# Reading antibody mutations against a MarR-type protein

A tyrosine near the end of a helix is the landmark of this site, with a pair of strands and several acidic residues nearby. It belongs to the target, an HTH MarR-type domain-containing protein from Actinomycetota. The binder is an antibody Fv, and numbering runs sequentially along each chain rather than following an antibody scheme. Every structure and binding effect described here is computed, not measured.

Target sequence: MPVPTTAAEVDETTRLYLAVGRLSRILRRSGSPGLGQGSISALATLVYNGPMRLGDLANREGVAPPTLSRIVAALVESGYVLREADPQDGRASLVKATPEGERVISGVRSTRMHELQNRLARLTEEQRAALAAAVPALEELVAEDI

Starting design: VH: QVQLQESGPGLVKPSETLSLTCTVSGFSVKFWHLHWVRQAPGKGLEWLGVITSSGSTNYNTPFTSRLTISVDTSKNQFSLKLSSVTAADTAVYYCARQEYQGFAHWGQGTLVTVSS VL: EIVLTQSPDFQSVTPKEKVTITCRASQSVLDDLHWYQQKPDQSPKLLIKHATTLQSGIPSRFSGSGSGTDFTLTINSLEAEDAATYYCQQGFGFIFTFGQGTKLEIK

A model of the two together, with the target as the first chain:
């Protein structure tokens, strides 16, 4: 049995859990251009990584190939992605982001950053400094999960 | 097979424009993110910039005012122009193809010396 | 800009020994960390992609580990042909940087 956590530690852990979850939900709601989060994630990966084989994209996104195929099909229909045969591997299909897909991802990022900036502006200077000091710890918390 | 080859003048005078071309085979330049990377003699690798498969460019911050990367799809080539060069721009210049966020395919490199 | 700091800068090693090289990022790059080998007068050669995935054609004595900010390249049972300079590289946020390099020499 793990050692019981003190009441103060449980309170702060609960508050952190709720605050992070709620902030993440708020940011995700801003700049969501009619695409689900899985579609946004796949499109962003293609924009930043460049063209990929479908199997490699599925592995990168951590989803089963049929799930990714549905996501890619929707992105192609929306004009955000193209599918073309790999000229160097006739068994493989490449997917790539279109210029419109790039603009969508840039717009999502810009909108979410603007929302976060507006919310940061509500803080005192002391609170902003404390949050900035915490950023390295937050980065450590998410290490090794990807 | 995938191949990239740099070409261009090996000697450039200070204040002039360094111009290099990467000729590729085994793939079309329009389908890939394509990069320029350089290495000064005895030094490490330095990323210069990328032209994306959609034609957008992104340059390393010190080079944004001097660097132009372009593509010529009819010749299956992409190019680098670096203006206002100095001796500090003396380096081996590589072109590379991005695969995911890494560089799996490189040209052989070409040395460019900036000297009067 | 994300700075990658390798350690050590230089290492003189005995064949058959295990070698580790570290790369620390100034901020998290998740698993977007790649390793290269460069021999004198040659182009860099991709060894490890996405922190842990061995590139096709690379000997299994090479492995990568880590995520976030701390990454390690390991060479199990060093061979003479492994004498080279090794680089880590990231492209998180579509800005690409390399570590300063680690030179391995054979004793």
């Amino acid at each position: 049995m793990p050692v019981p956590t003190t009441a103060a530690e449980v309170d702060e852990t609960t508050r952190l859990y709720l605050a992070v979850g709620r902030l993440s939900r708020i940011l995700r709601r801003s700049g969501s251009p009619g695409l689900g989060q899985g579609s946004i994630s796949a499109l962003a990966t293609l924009v930043y990584n460049g063209p990929m084989r479908l199997g490699d994209l599925a592995n990168r996104e951590g989803v089963a190939p049929p799930t990714l195929s549905r996501i890619v099909a929707a992105l192609v229909e929306s004009g955000y992605v193209l599918r073309e045969a790999d000229p160097q591997d006739g068994r493989a299909s490449l997917v790539k982001a279109t210029p419109e897909g790039e603009r969508v991802i840039s717009g999502v990022r810009s909108t979410r950053m603007h929302e976060l900036q507006n919310r940061l502006a509500r803080l005192t200077e002391e609170q902003r400094a404390a949050l900035a000091a915490a950023v390295p710890a937050l980065e450590e918390l998410v290490a090794e999960d990807i | 097979q995938v191949q990239l080859q740099e070409s261009g003048p090996g000697l450039v005078k200070p204040s002039e424009t360094l111009s290099l071309t990467c000729t590729v085979s085994g793939f079309s330049v329009k389908f890939w993110h394509l990069h320029w990377v350089r290495q000064a003699p005895g030094k490490g690798l330095e990323w210069l910039g990328v032209i994306t498969s959609s034609g957008s460019t992104n340059y390393n911050t010190p080079f944004t005012s001097r660097l132009t990367i372009s593509v010529d799809t009819s010749k299956n080539q992409f190019s680098l122009k670096l203006s206002s060069v100095t001796a500090a721009d003396t380096a081996v210049y590589y072109c590379a193809r991005q695969e995911y966020q890494g560089f799996a395919h490189w040209g052989q490199g070409t040395l460019v010396t900036v000297s009067s | 800009e994300i700075v990658l700091t390798q350690s050590p800068d230089f290492q003189s090693v005995t064949p058959k020994e295990k070698v580790t090289i570290t790369c620390r990022a100034s901020q998290s790059v998740l698993d977007d960390l790649h390793w290269y080998q460069q021999k004198p007068d040659q182009s860099p050669k991709l060894l490890i992609k996405h922190a842990t995935t061995l590139q096709s054609g690379i000997p299994s004595r090479f492995s990568g580990s880590g995520s976030g900010t701390d990454f390690t390249l390991t060479i199990n049972s060093l061979e003479a042909e492994d004498a080279a300079t090794y680089y880590c590289q990231q492209g998180f946020g579509f800005i690409f940087t390399f570590g300063q390099g680690t030179k391995l020499e054979i004793k």

In the starting model, heavy CDR-H1 lies against the target's strands, CDR-H2 reaches target Pro99 and Glu102, and CDR-H3 and light CDR-L3 meet around target Tyr48. Each trial is compared with the parent sequence, meaning the best design up to that point.

## 1. Heavy Y100F + light F94E

In silico, heavy Y100F + light F94E should lower affinity for the target. In the parent sequence, heavy Tyr100 rests against target Met52 and hydrogen bonds to target Asp56, while light Phe94 leans on target Tyr48. One mutation removes a hydroxyl, and the other puts a carboxylate where a nonpolar ring was. Either could be costly, but they come together and the variant has no reliable pose, so the blame cannot be divided. Neither is kept.

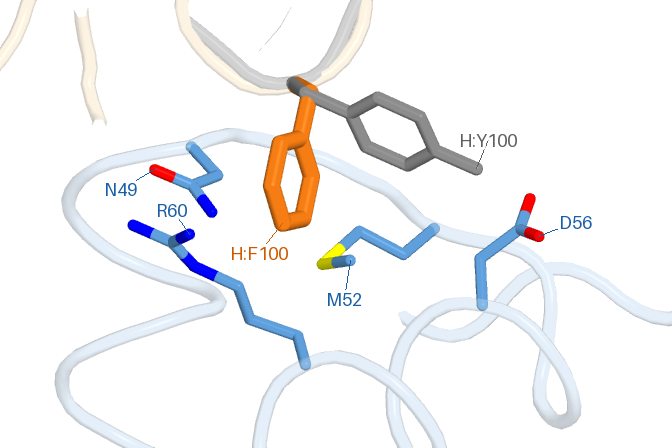
Heavy Y100F overlaid on the earlier pose, with the old side chain gray, the new one orange, and target Asn49, Met52, Asp56 and Arg60 blue. Only one of the repeated predictions is pictured each time, with dashes for its possible hydrogen bonds; the discussion ignores those that don't recur across predictions.

## 2. Light D31H

So, light D31H versus the parent sequence: they are predicted to bind about the same. Light Asp31, in CDR-L1, forms a salt bridge with target Arg60, whereas histidine finds no lasting partner. That bridge seems to add little, perhaps because water competes well for both charges. The aspartate stays.

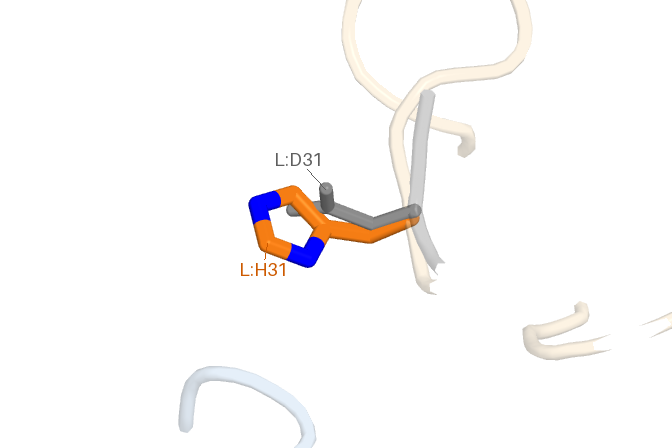
Light D31H, with the old binder overlaid on the new pose and no target residue near enough to draw.

## 3. Heavy F27Y

Should the binder carry heavy F27Y, its affinity is expected to fall. Heavy Phe27, in CDR-H1, only grazes target Gln88, and the tyrosine variant cannot be placed with confidence. So faint a contact does not explain the loss. The phenylalanine may help shape its own loop in a spot unsuited to a hydroxyl, and it is retained.

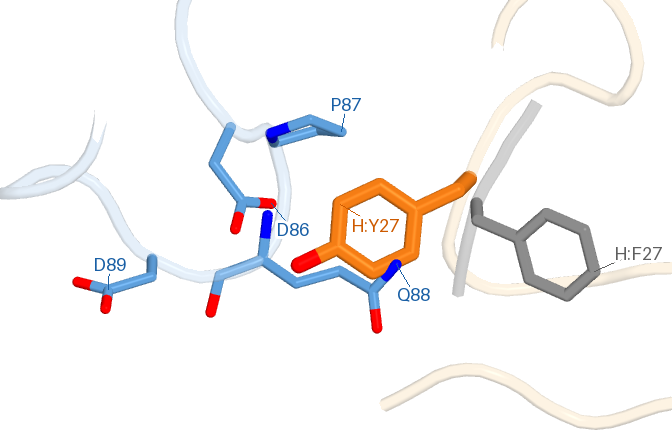
Heavy F27Y overlaid on the earlier pose, beside target Asp86, Pro87, Gln88 and Asp89.

## 4. Heavy S53Q

The computed binding outlook for heavy S53Q is likely negative. Heavy Ser53, in CDR-H2, makes a backbone hydrogen bond with target Lys96. Glutamine could in principle preserve a backbone interaction, yet no dependable complex emerges. A reasonable inference is that the longer side chain lacks room. The parent sequence stands.

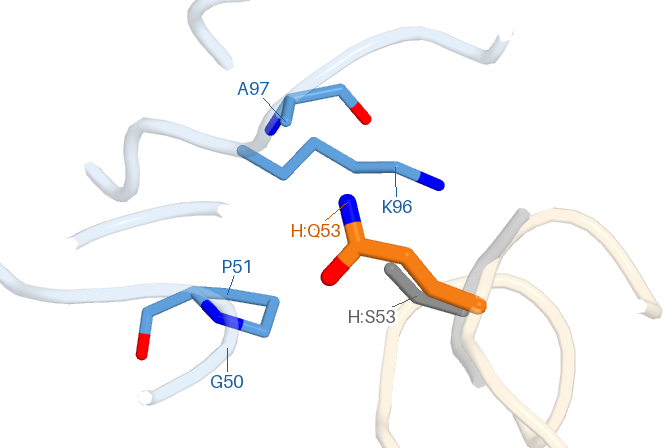
Heavy S53Q overlaid on the earlier pose, with target Gly50, Pro51, Lys96 and Ala97.

## 5. Light S28D

Taken alone, light S28D may well bind less tightly than the parent sequence, according to the prediction. Light Ser28, in CDR-L1, sits against target Glu139. Aspartate would bring a negative charge up to that carboxylate, so repulsion is a plausible cause, although the variant's geometry is uncertain. The mutation is dropped.

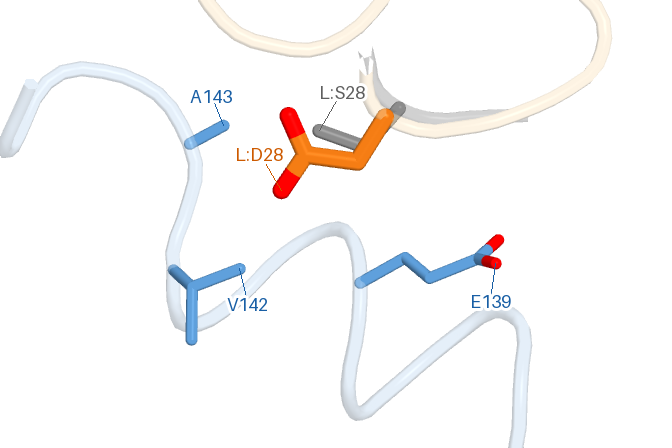
Light S28D overlaid on the earlier pose, near target Glu139, Val142 and Ala143.

## 6. Light F94H

The modelled affinity of light F94H probably sinks below that of the parent sequence. Light Phe94 offers target Tyr48 a nonpolar surface from CDR-L3, while the histidine variant has no well-defined binding mode. Histidine is still a flat ring, but its nitrogens are costly to bury without hydrogen bond partners, which may be the trouble here. It is not carried forward.

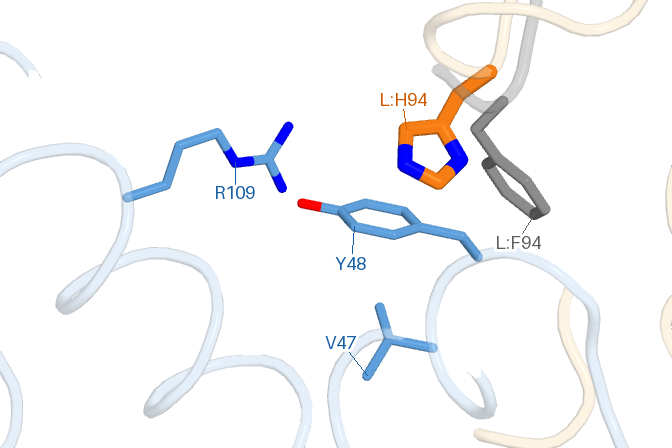
Light F94H with target Val47, Tyr48 and Arg109.

## 7. Heavy S53D

In silico, heavy S53D should weaken binding. The serine's backbone hydrogen bond with target Lys96 cannot be confirmed for aspartate, since the variant's placement is unreliable. An acid near a lysine looks attractive on paper, but it needs the space and geometry to pair up. Neutral glutamine also loses here, which points more toward size than charge. Serine remains.

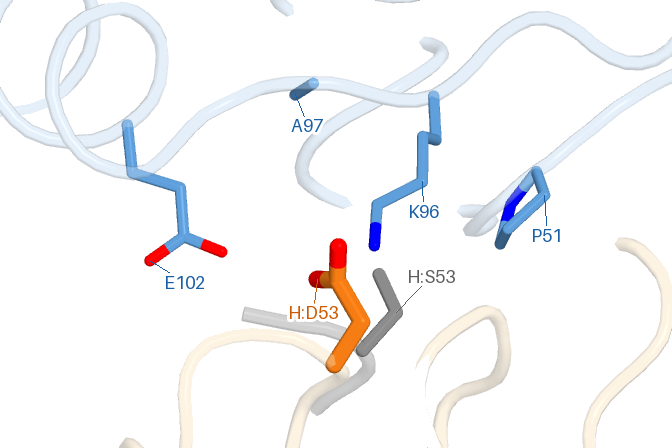
Heavy S53D overlaid on the earlier pose, among target Pro51, Lys96, Ala97 and Glu102.

## 8. Light F94L

Light F94L versus the parent sequence: the variant is predicted to bind tighter. Leucine nestles against target Tyr48 as phenylalanine does, and elsewhere heavy Asn76, a framework residue, gains a hydrogen bond to target Gln88.

Read alongside the histidine result, this suggests that the position needs nonpolar character more than a ring. A smaller, branched side chain may let the whole Fv seat a little differently, which would account for the distant new bond. Light F94L joins the parent sequence.

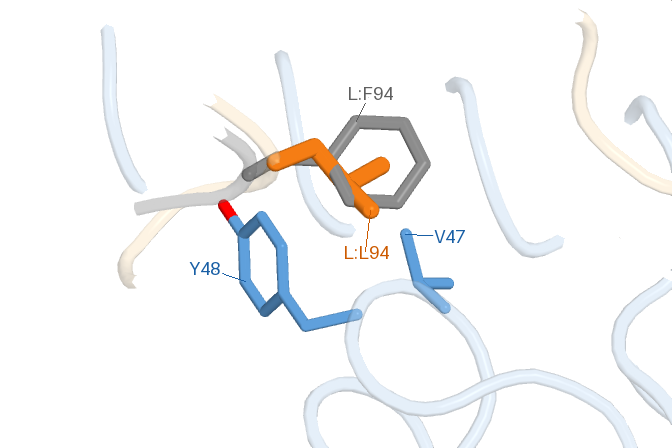
Light F94L beside target Val47 and Tyr48.

## 9. Heavy S28Y

Should the binder carry heavy S28Y, its computed affinity falls sharply. Heavy Ser28, in CDR-H1, holds target Asp86 through both backbone and side-chain hydrogen bonds. Tyrosine also has a hydroxyl, but carries it much farther out on a bulky ring, so it probably cannot reproduce that close grip on the carboxylate. The variant yields no trustworthy pose and is set aside.

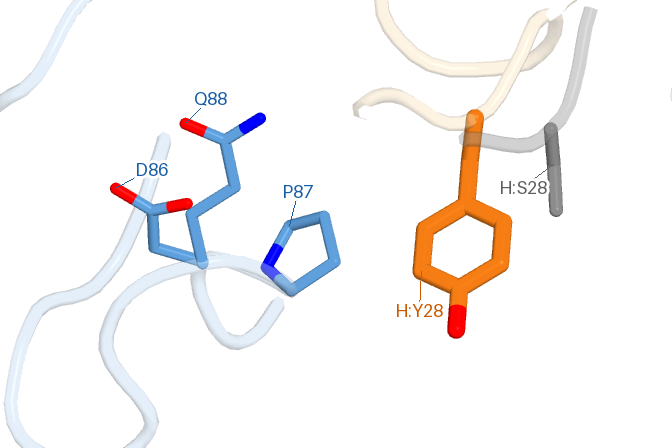
Heavy S28Y with target Asp86, Pro87 and Gln88.

## 10. Heavy S53R

For heavy S53R, the predicted binding outlook is strongly negative. In the current parent sequence, heavy Ser53 is tucked against target Pro51, and with arginine the model settles on no clear arrangement. Neutral, acidic and basic replacements have now all lost ground. Each is larger than serine, so crowding is the simplest shared explanation. Serine is kept.

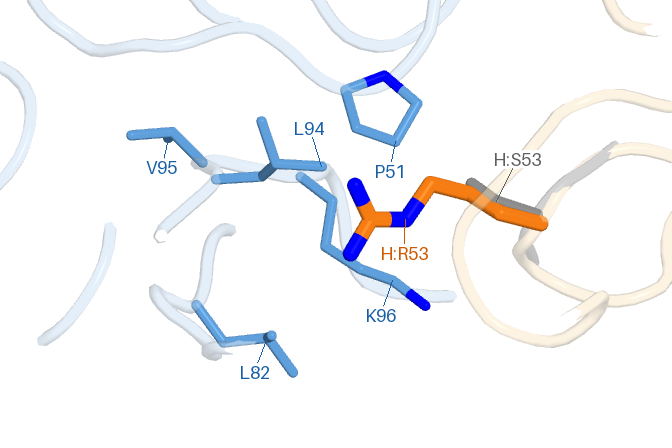
Heavy S53R overlaid on the earlier pose, with target Pro51, Leu82, Leu94, Val95 and Lys96.

## 11. Heavy Q98L

Taken alone, heavy Q98L is expected to bind far less tightly than the parent sequence. Heavy Gln98, in CDR-H3, hydrogen bonds to the backbone of target Tyr48. Leucine has similar bulk but no polar group, so it would presumably leave that backbone unsatisfied, though there is no credible pose to check. The ring and main chain of this one target residue appear to need different partners. Glutamine stays.

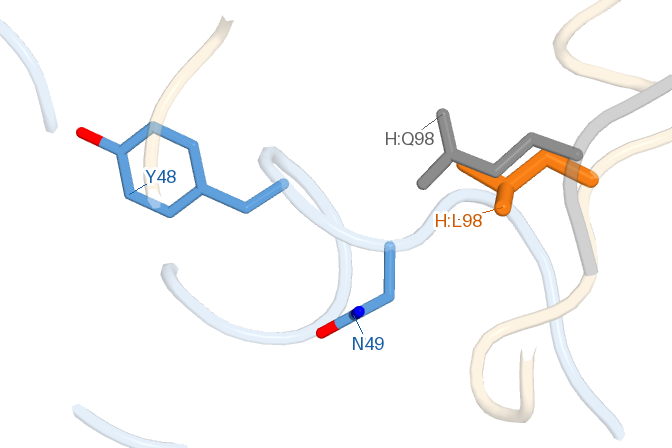
Heavy Q98L next to target Tyr48 and Asn49.

## 12. Light G93K

The modelled affinity of light G93K probably rises above that of the parent sequence. Light Gly93, in CDR-L3, hardly reaches target Tyr48, whereas lysine lies against both that ring and target Arg109.

This puts positive charges close together, normally a warning sign. However, lysine also has a long hydrocarbon stem, and the added packing may outweigh the repulsion, especially if the charged tip stays hydrated. Light G93K is carried forward.

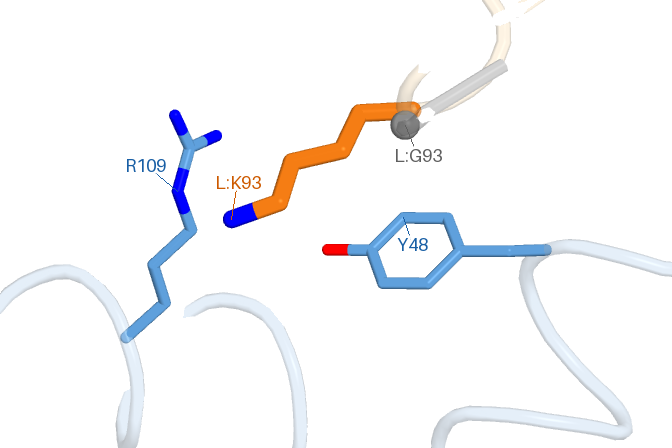
Light G93K with target Tyr48 and Arg109.

## 13. Heavy S54A

In silico, heavy S54A should raise affinity for the target. Heavy Ser54, in CDR-H2, touches target Pro99 and hydrogen bonds to target Glu102. Alanine gives up that bond but sits snugly against both residues, and heavy Phe31 picks up contact with target Lys96. The hydroxyl's bond may not have repaid the cost of stripping away its water. Alanine enters the parent sequence.

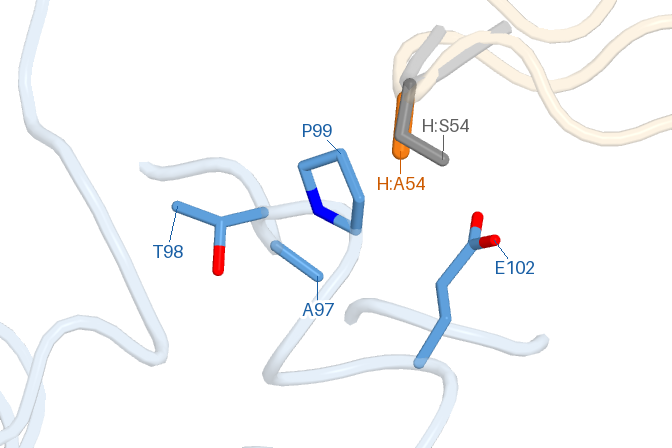
Heavy S54A with target Ala97, Thr98, Pro99 and Glu102.

## 14. Heavy A54M + light D32N

So, heavy A54M + light D32N versus the parent sequence: the variant is computed to bind tighter. Methionine keeps alanine's contacts with target Pro99 and Glu102 and extends to target Val47, Ala97 and Thr98, as a flexible nonpolar chain filling a hollow might. In CDR-L1, light Asp32 has no persistent target contact, but asparagine hydrogen bonds to target Arg60.

The wider interface shifts too. Heavy Trp32 meets target Pro51, heavy Tyr100 bonds backbone to backbone with target Asn49, and light Asp31 regains its salt bridge to target Arg60, which had lapsed. Meanwhile, heavy Phe31 leaves target Ala85, heavy Ser53 leaves target Pro51, and heavy Thr52 loses a hydrogen bond to target Glu102. Neither mutation is tested alone, so the gain belongs to the pair, and both are kept.

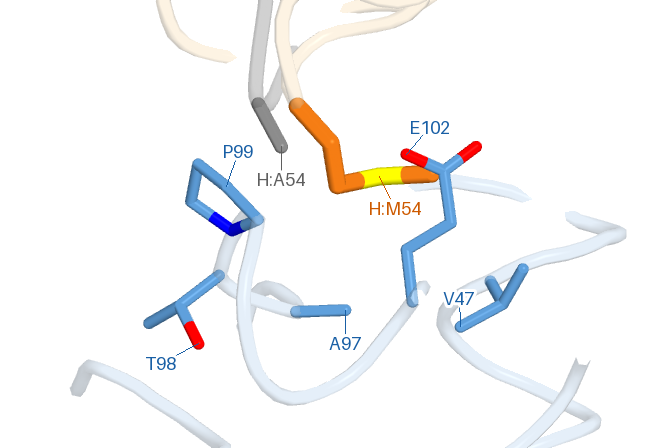
Heavy A54M with target Val47, Ala97, Thr98, Pro99 and Glu102.

## 15. Heavy F27R

Should the binder carry heavy F27R, its affinity is predicted to fall steeply. Heavy Phe27 now brushes target Asp86, Gln88 and Asp89. Arginine pairs with neither acid and instead rests on target Pro87. Heavy Ser28 loses its hydrogen bonds to target Asp86, and heavy Lys30 loses its salt bridge to target Glu84.

Heavy Ser53 recovers its contact with target Pro51 and heavy Tyr100 its bond to target Asp56, apparently without making up the difference. As with tyrosine, the result suggests that phenylalanine holds CDR-H1 in shape for its neighbours. The mutation is rejected.

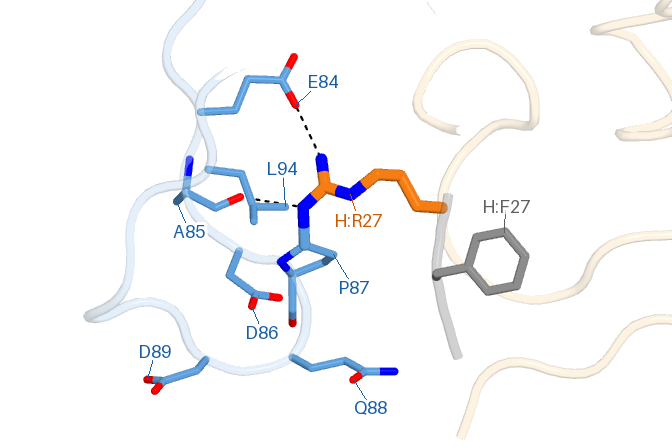
Heavy F27R with target Glu84 through Asp89 and target Leu94.

## The best design and what the target wants

The best design comes from trial 14 and is predicted to bind far better than the start. Its net mutations are heavy S54M + light D32N + light G93K + light F94L.

Final design: VH: QVQLQESGPGLVKPSETLSLTCTVSGFSVKFWHLHWVRQAPGKGLEWLGVITSMGSTNYNTPFTSRLTISVDTSKNQFSLKLSSVTAADTAVYYCARQEYQGFAHWGQGTLVTVSS VL: EIVLTQSPDFQSVTPKEKVTITCRASQSVLDNLHWYQQKPDQSPKLLIKHATTLQSGIPSRFSGSGSGTDFTLTINSLEAEDAATYYCQQGFKLIFTFGQGTKLEIK

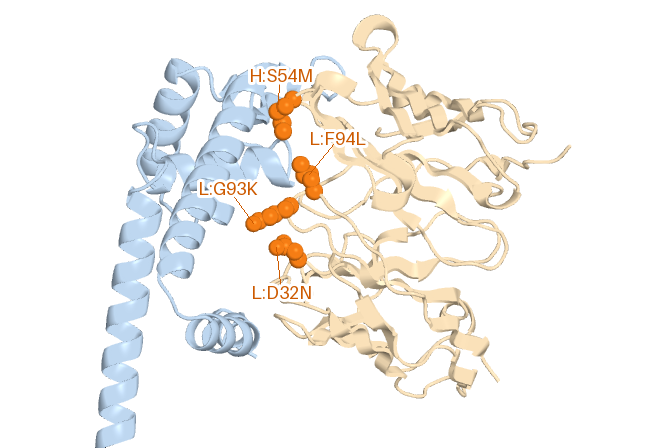
The whole final complex, with the target pale blue, the binder pale orange and the side chains that differ from the start as orange spheres.

Around target Tyr48, the predictions favor aliphatic packing from light Leu94 and Lys93, with polar partners for the nearby backbone: heavy Gln98 bonds to the main chain of target Tyr48, and heavy His33 to that of target Val47. Heavy Tyr100 and Gln101 engage target Asn49, while light Asp31 and Asn32 meet target Arg60, although light Asp31 appears replaceable in the starting design.

In CDR-H2, they favor a small residue at heavy 53 and a nonpolar one at heavy 54, with methionine supported only alongside light D32N. In CDR-H1, they favor keeping heavy Phe27 and a short hydrogen bond donor at heavy 28 for target Asp86. Heavy Lys30, Phe31 and Trp32 cover the target's strands in the model, but are never varied.

The changes to avoid, on these predictions, are extra bulk at heavy 28 or 53, more polar residues at heavy 27 or light 94, a nonpolar replacement for heavy Gln98, and an acid at light 28 facing target Glu139.